# Substitutions in a minibinder against SdhE

The site on the bacterial FAD assembly factor SdhE posed a mixed chemical problem: aliphatic and aromatic side chains lay among acidic and basic ones, so a binder had to cover nonpolar surface while accommodating the neighbouring charges. A 90-residue minibinder met this surface mainly with its third and fourth helices. Every structure and effect reported here rests on computation, not measurement.

Target sequence: MSSKRKAILERYAWDRTQDEEELLIRAMMYHNPVELLMAFSREELKKTFLENLHRFDEKNLNFWKFALEVSDEEFNRYAEGNFRFGLRKFIG

Starting binder, the first working design: SMTPKEIRKAIKKMHEEVIQLAKEGSPPMVEPAQLVKRMIELGLKNGATEEQLEKARVSLWLLRKLVKEGRDDFAPDLKELFEDVLKDFE

Here is the predicted structure of the unmutated complex.
Amino acid sequence: MSSKRKAILERYAWDRTQDEEELLIRAMMYHNPVELLMAFSREELKKTFLENLHRFDEKNLNFWKFALEVSDEEFNRYAEGNFRFGLRKFIG
Amino acid sequence: SMTPKEIRKAIKKMHEEVIQLAKEGSPPMVEPAQLVKRMIELGLKNGATEEQLEKARVSLWLLRKLVKEGRDDFAPDLKELFEDVLKDFE
């Protein structure tokens, strides 16, 4: 399983970044989710999803929200927090 | 690791589960269910690796979850991703 994780992430290193969180975000945007659910823990995927909601289009948001068992309340809380966090970086 | 006998037994159990799920699903989910059923049928026919077994298991889990919760709006997405997974069984 760990070698599978590396193989998946390397597919999305088109700019040669070694930031594994960035690579996982890209994989969650573009890779087959069955393979992701096999290679990464549900907790890992959920954390990455909730902390990076702004990176996903509407289709991905709906899919991962459901597949990772994110409640509407939890989703809305992180969506609001992510917006506020991003805004603070620009303003502050 | 699982023996070939253990893998076959697990895949056979999933065969029964996917058949029942296909009967319970809404019309849009019939095709995604048939794709998972095909993965399982190929695994039974050709013998499945542990990786193929796990791919079938995760696919079935996802299908079951979405059918149970009435999310047939995801059927086109499930079709696309299951078609891709199915290539590994063919």

## 1. E51N

E51N likely favored complex formation, by a large predicted margin. In helix 3, Glu51 had formed a salt bridge with target Lys4, whereas asparagine only grazed target Lys4 and Met38. Elsewhere, binder Lys65 and Leu78 gained contacts with target Phe66 while other contacts lapsed, so the benefit may have come from the interface resettling. This became the working design.

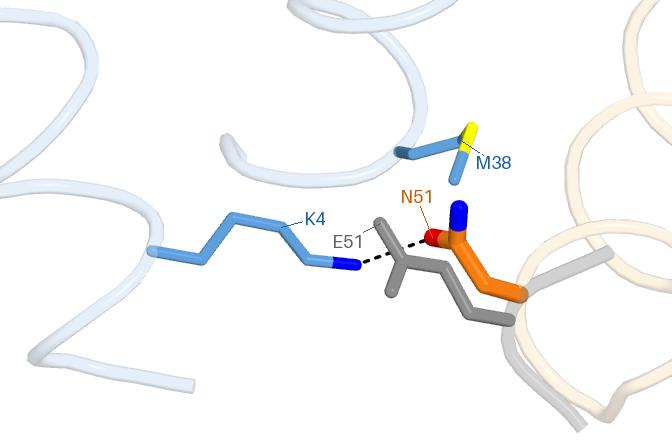
E51N beside target Lys4 and Met38, with the old side chain gray, the new one orange and target residues blue. In every panel, a dashed line is a polar contact in that particular model; the description keeps to bonds found in a majority of the models.

## 2. D84E and V85A

The helix 4 pair D84E and V85A was predicted to weaken binding. Asp84 had hydrogen-bonded to target Asn32 and Val85 had rested against target Val34, but their replacements merely brushed Asn32. Either loss could have mattered.

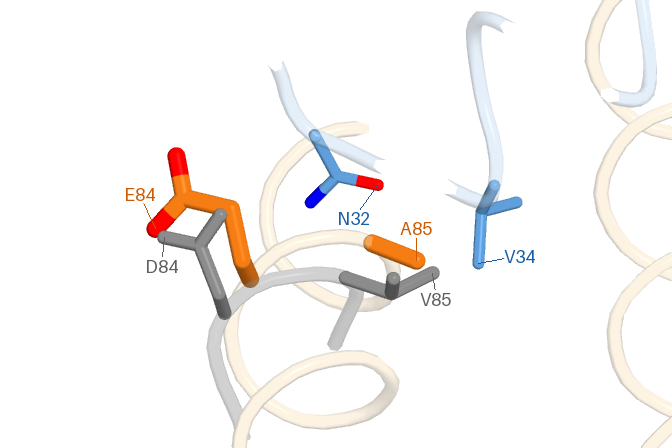
D84E and V85A with target Asn32 and Val34.

## 3. S59F

Predicted binding strength for S59F seemed far lower than for the working design. Ser59 in helix 3 had scarcely reached target Val34, and the variant could not be placed reliably. There was perhaps no room for a ring.

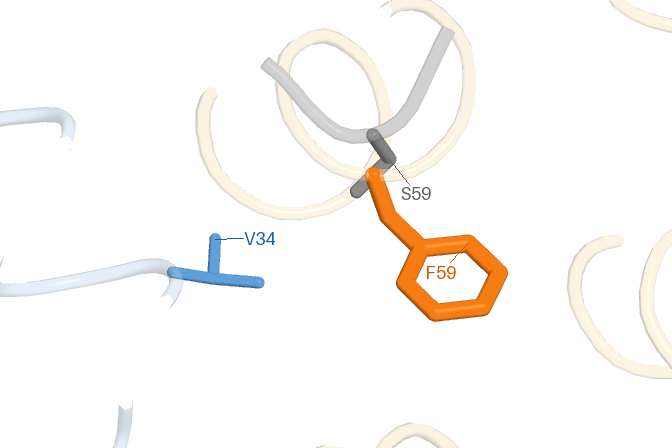
S59F with target Val34.

## 4. K65R

In silico, K65R lowered affinity sharply. Arginine kept this helix 3 lysine's contacts with target Phe66 and its salt bridge to target Glu69, adding a hydrogen bond to the backbone of target Ala67. The cost may have lain elsewhere, as binder Leu78 and Leu81 lost packing against target Phe66 and Phe63, respectively.

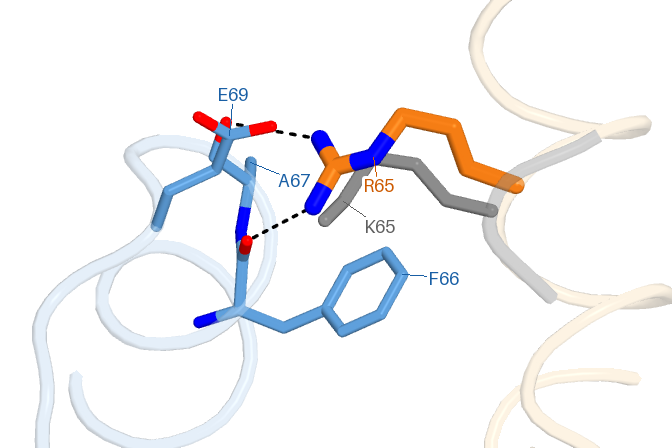
K65R with target Phe66, Ala67 and Glu69.

## 5. E54R and R71K

E54R with R71K likely disfavored complex formation, and the predicted drop was large. Arg54 in helix 3 still lay against target Met38 and added a hydrogen bond to its backbone, while Lys71 in the loop met target Phe66 more fully than arginine had. These contacts did not explain the result.

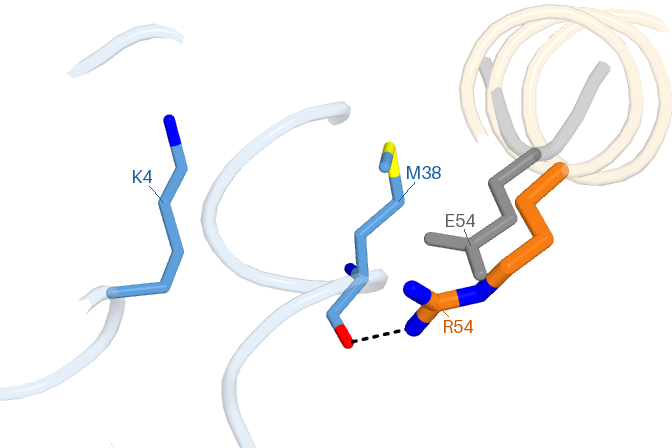
E54R with target Lys4 and Met38.

## 6. K55F

The helix 3 substitution K55F was predicted to weaken binding greatly. Lys55 had lain across target Val34 and Met38 and paired with target Glu35. Phenylalanine touched all three, plus target Asn32, but formed no salt bridge. Covering a carboxylate without offering it a partner was probably costly.

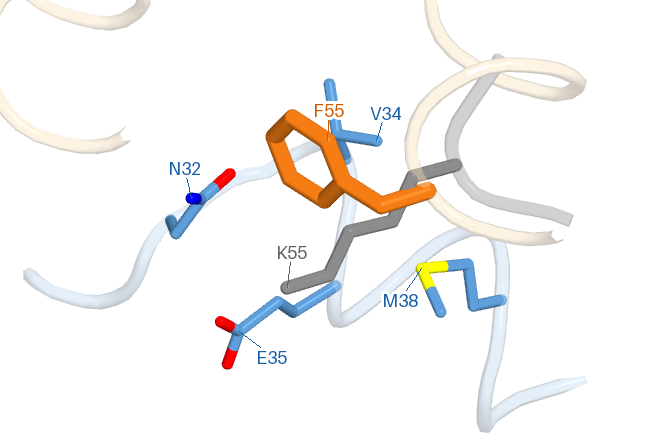
K55F with target Asn32, Val34, Glu35 and Met38.

## 7. V58Y and R71N

Computed binding strength for V58Y with R71N seemed far below that of the working design. Val58 in helix 3 had nestled against target Val34 and Leu37, while Arg71 only skimmed target Phe66. No dependable complex emerged. Crowding by tyrosine was plausible, although neither substitution was tried alone.

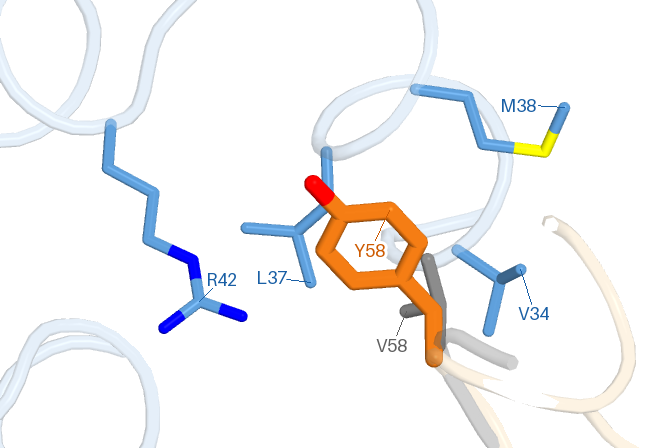
V58Y with target Val34, Leu37, Met38 and Arg42.

## 8. K65N

In silico, K65N reduced affinity by a wide margin. The short, neutral asparagine hardly reached target Phe66 and Glu69, giving up lysine's packing, hydrogen bond and salt bridge. Side-chain reach therefore appeared to matter here.

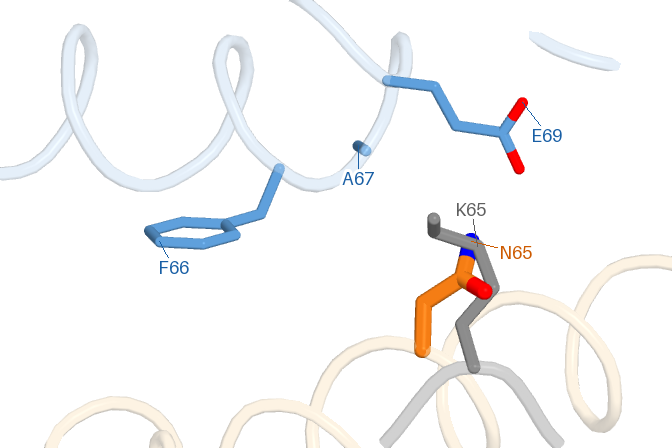
K65N with target Phe66, Ala67 and Glu69.

## 9. E54K and E69L

E54K with E69L, both in helix 3, was predicted to disfavor complex formation strongly. Binder Glu54 had leaned on target Met38, and binder Glu69 had lightly touched target Phe66. The variant had no trustworthy placement, leaving the cause unresolved.

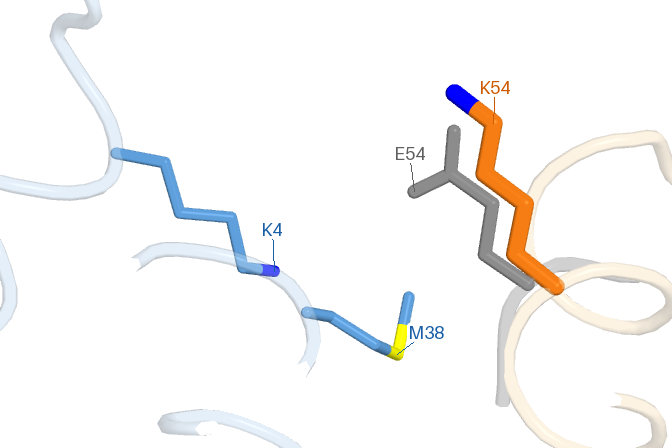
E54K with target Lys4 and Met38.

## 10. D77L

The helix 4 substitution D77L was expected to weaken binding. Asp77 had lacked a steady partner, and leucine reached target Phe63. However, binder Lys65 lost its hydrogen bond to the backbone of target Phe66, which may have outweighed the added nonpolar contact.

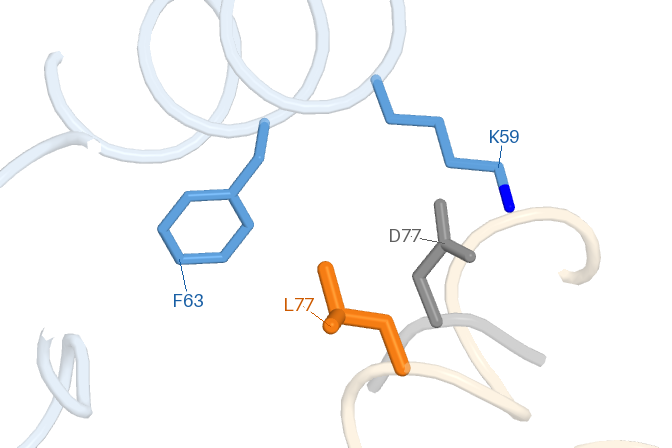
D77L with target Lys59 and Phe63.

## 11. K65Y

Modelled binding strength for K65Y seemed much lower than for the working design, and no reliable bound arrangement was found. Tyrosine could not reproduce lysine's salt bridge to target Glu69, and its rigid ring may have fitted poorly beside target Phe66.

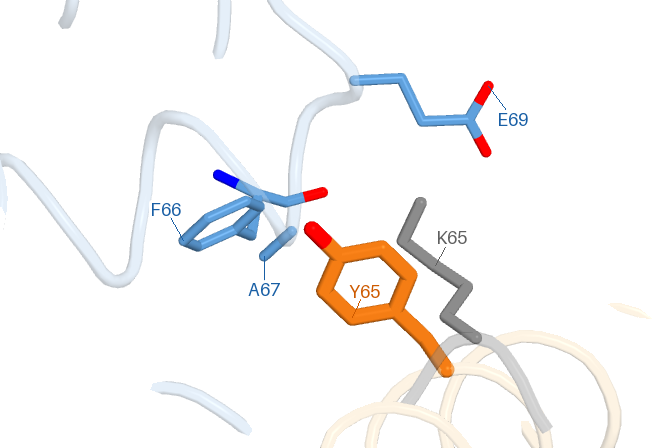
K65Y with target Phe66, Ala67 and Glu69.

## 12. E54Q

In silico, E54Q lowered affinity. Glutamine rested on target Met38 just as glutamate had, pointing to charge rather than shape. A preference for an acid here, perhaps owing to nearby target Lys4, would also fit the two paired trials that made this position basic.

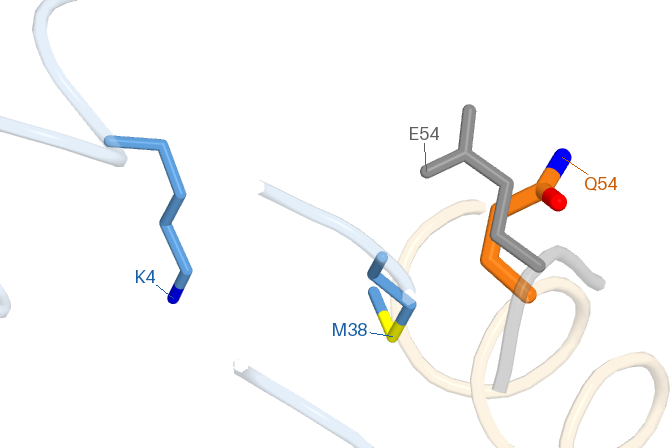
E54Q with target Lys4 and Met38.

## 13. E69R

E69R likely disfavored complex formation, according to the prediction. Arginine lay against target Phe66, which the binder's glutamate had only grazed, but binder Lys65 lost its hydrogen bond to that residue's backbone. The exchange was apparently a poor one.

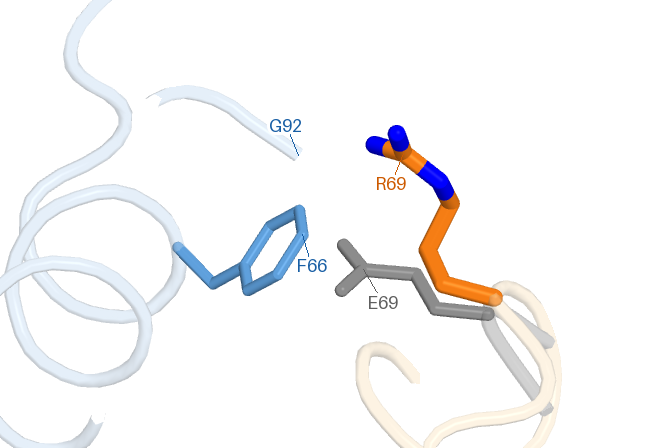
E69R with target Phe66 and Gly92, the old binder laid onto the new pose.

## 14. L81I

The helix 4 substitution L81I was predicted to strengthen binding. Leucine had contacted target Pro33, Val34 and Phe63. Isoleucine kept Pro33 and Phe63 and gained a backbone hydrogen bond to target Asn32, while binder Asp77 formed a salt bridge with target Lys59. Branching closer to the backbone may have seated the helix better. L81I joined E51N in the working design.

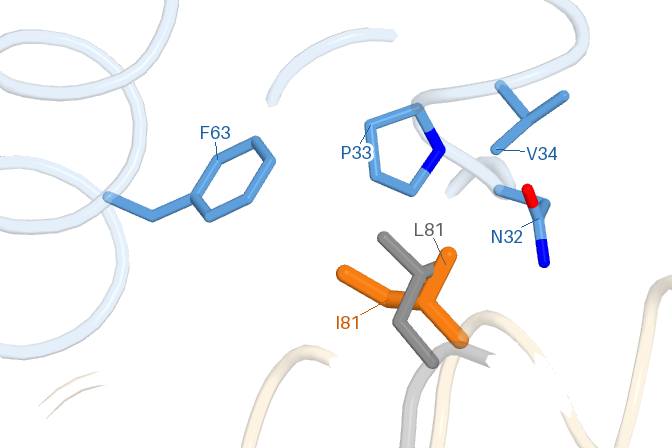
L81I with target Asn32, Pro33, Val34 and Phe63.

## 15. L62N and R71E

Predicted binding strength for L62N with R71E fell far below that of the updated working design. Leu62 in helix 3 had touched target Leu37, and Arg71 had lain against target Phe66. Neither replacement held a steady contact, and the binder sat differently. Shorter-reaching or more polar side chains probably suited these nonpolar partners poorly, though the two effects could not be separated.

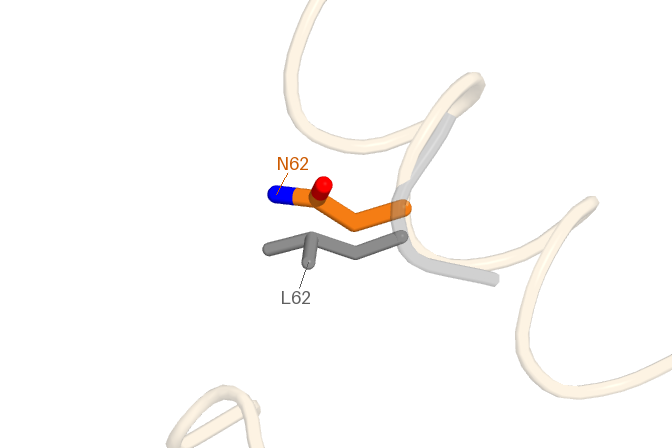
L62N, with the old binder laid onto the new pose and no target residue close enough to draw.

## 16. K55E and E69P

In silico, K55E with E69P cut affinity severely, and no credible complex was obtained. K55E put an acid where lysine had paired with target Glu35. E69P removed a close approach between binder Glu69 and target Glu69, but proline could have distorted helix 3. Either change might have been responsible.

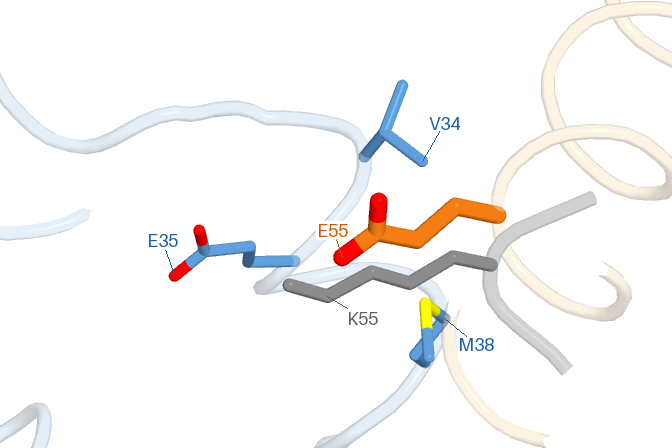
K55E with target Val34, Glu35 and Met38.

## 17. K65L and L66A

K65L with L66A likely favored complex formation in the prediction. Leu65 gave up the salt bridge to target Glu69 but packed against target Phe66, Ala67 and Glu69. Next to it in helix 3, Ala66 settled onto target Phe66, which Leu66 had only skimmed, and binder Leu62 reached target Ala67. The pair may have made a closer nonpolar fit, although neither could be credited alone. Both entered the working design.

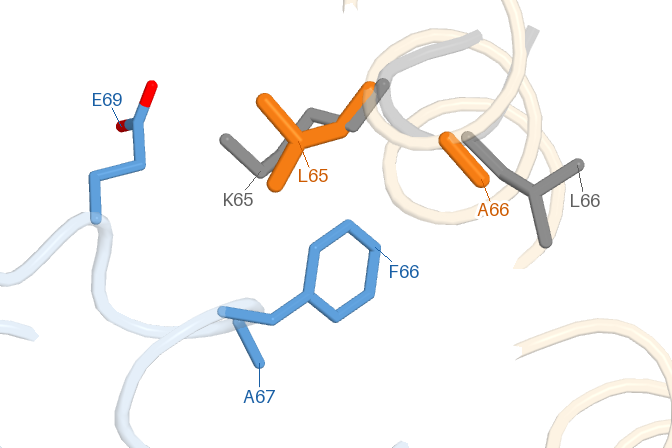
K65L and L66A with target Phe66, Ala67 and Glu69.

## 18. F74M and V85Y

The helix 4 pair F74M and V85Y was predicted to weaken binding greatly. Met74 kept phenylalanine's contacts with target Phe63 and Phe66 but lost target Asn62. Tyr85 extended beyond target Val34 to touch target Asn32 and hydrogen-bond with target Glu35. It may have displaced existing partners, since binder Lys55 lost its salt bridge to Glu35 and binder Ile81 its hydrogen bond to Asn32, but F74M could also have contributed.

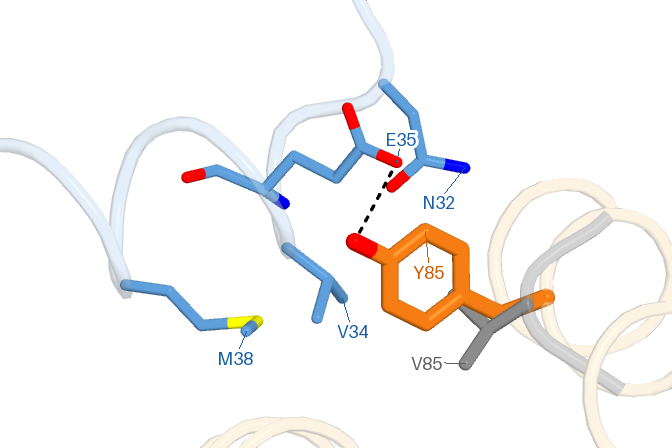
V85Y with target Asn32, Val34, Glu35 and Met38.

## The best design and what the target wanted

The best design, from trial 17, carried E51N, K65L, L66A and L81I. It had a confidently modelled interface and was predicted to bind far better than the start.

Final sequence: SMTPKEIRKAIKKMHEEVIQLAKEGSPPMVEPAQLVKRMIELGLKNGATENQLEKARVSLWLLRLAVKEGRDDFAPDLKEIFEDVLKDFE

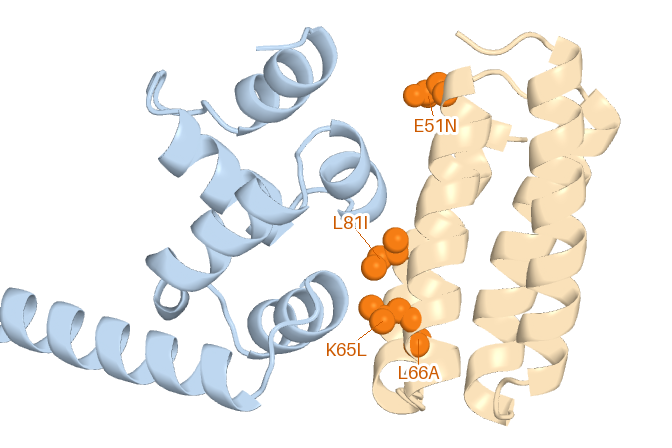
The whole final complex, with the target pale blue, the binder pale orange and side chains that differ from the start as orange spheres.

The predictions favored a nonpolar core of mostly modest side chains. On helix 3, Val58 and Leu62 covered target Val34, Leu37 and Met38, while Leu65 and Ala66 met target Phe66. On helix 4, Phe74 spanned target Asn62, Phe63 and Phe66, Ile81 lay on target Pro33 and Phe63, and Val85 on target Val34.

Around that core, they favored neutral Asn51 by target Lys4, acidic Glu54 against target Met38, and basic Lys55 opposite target Glu35. Binder Asp77 and Glu80 paired with target Lys59, and Asp84 hydrogen-bonded to target Asn32.

They disfavored aromatic rings at binder positions 55, 59 and 65, along with arginine or asparagine at 65, glutamine at 54, arginine at 69 and leucine at 77. Tyrosine at 58 or 85, asparagine at 62 and proline at 69 were also suspect, though tried only in pairs. Added contacts alone were a poor guide, as several variants gained them and still fell in predicted affinity.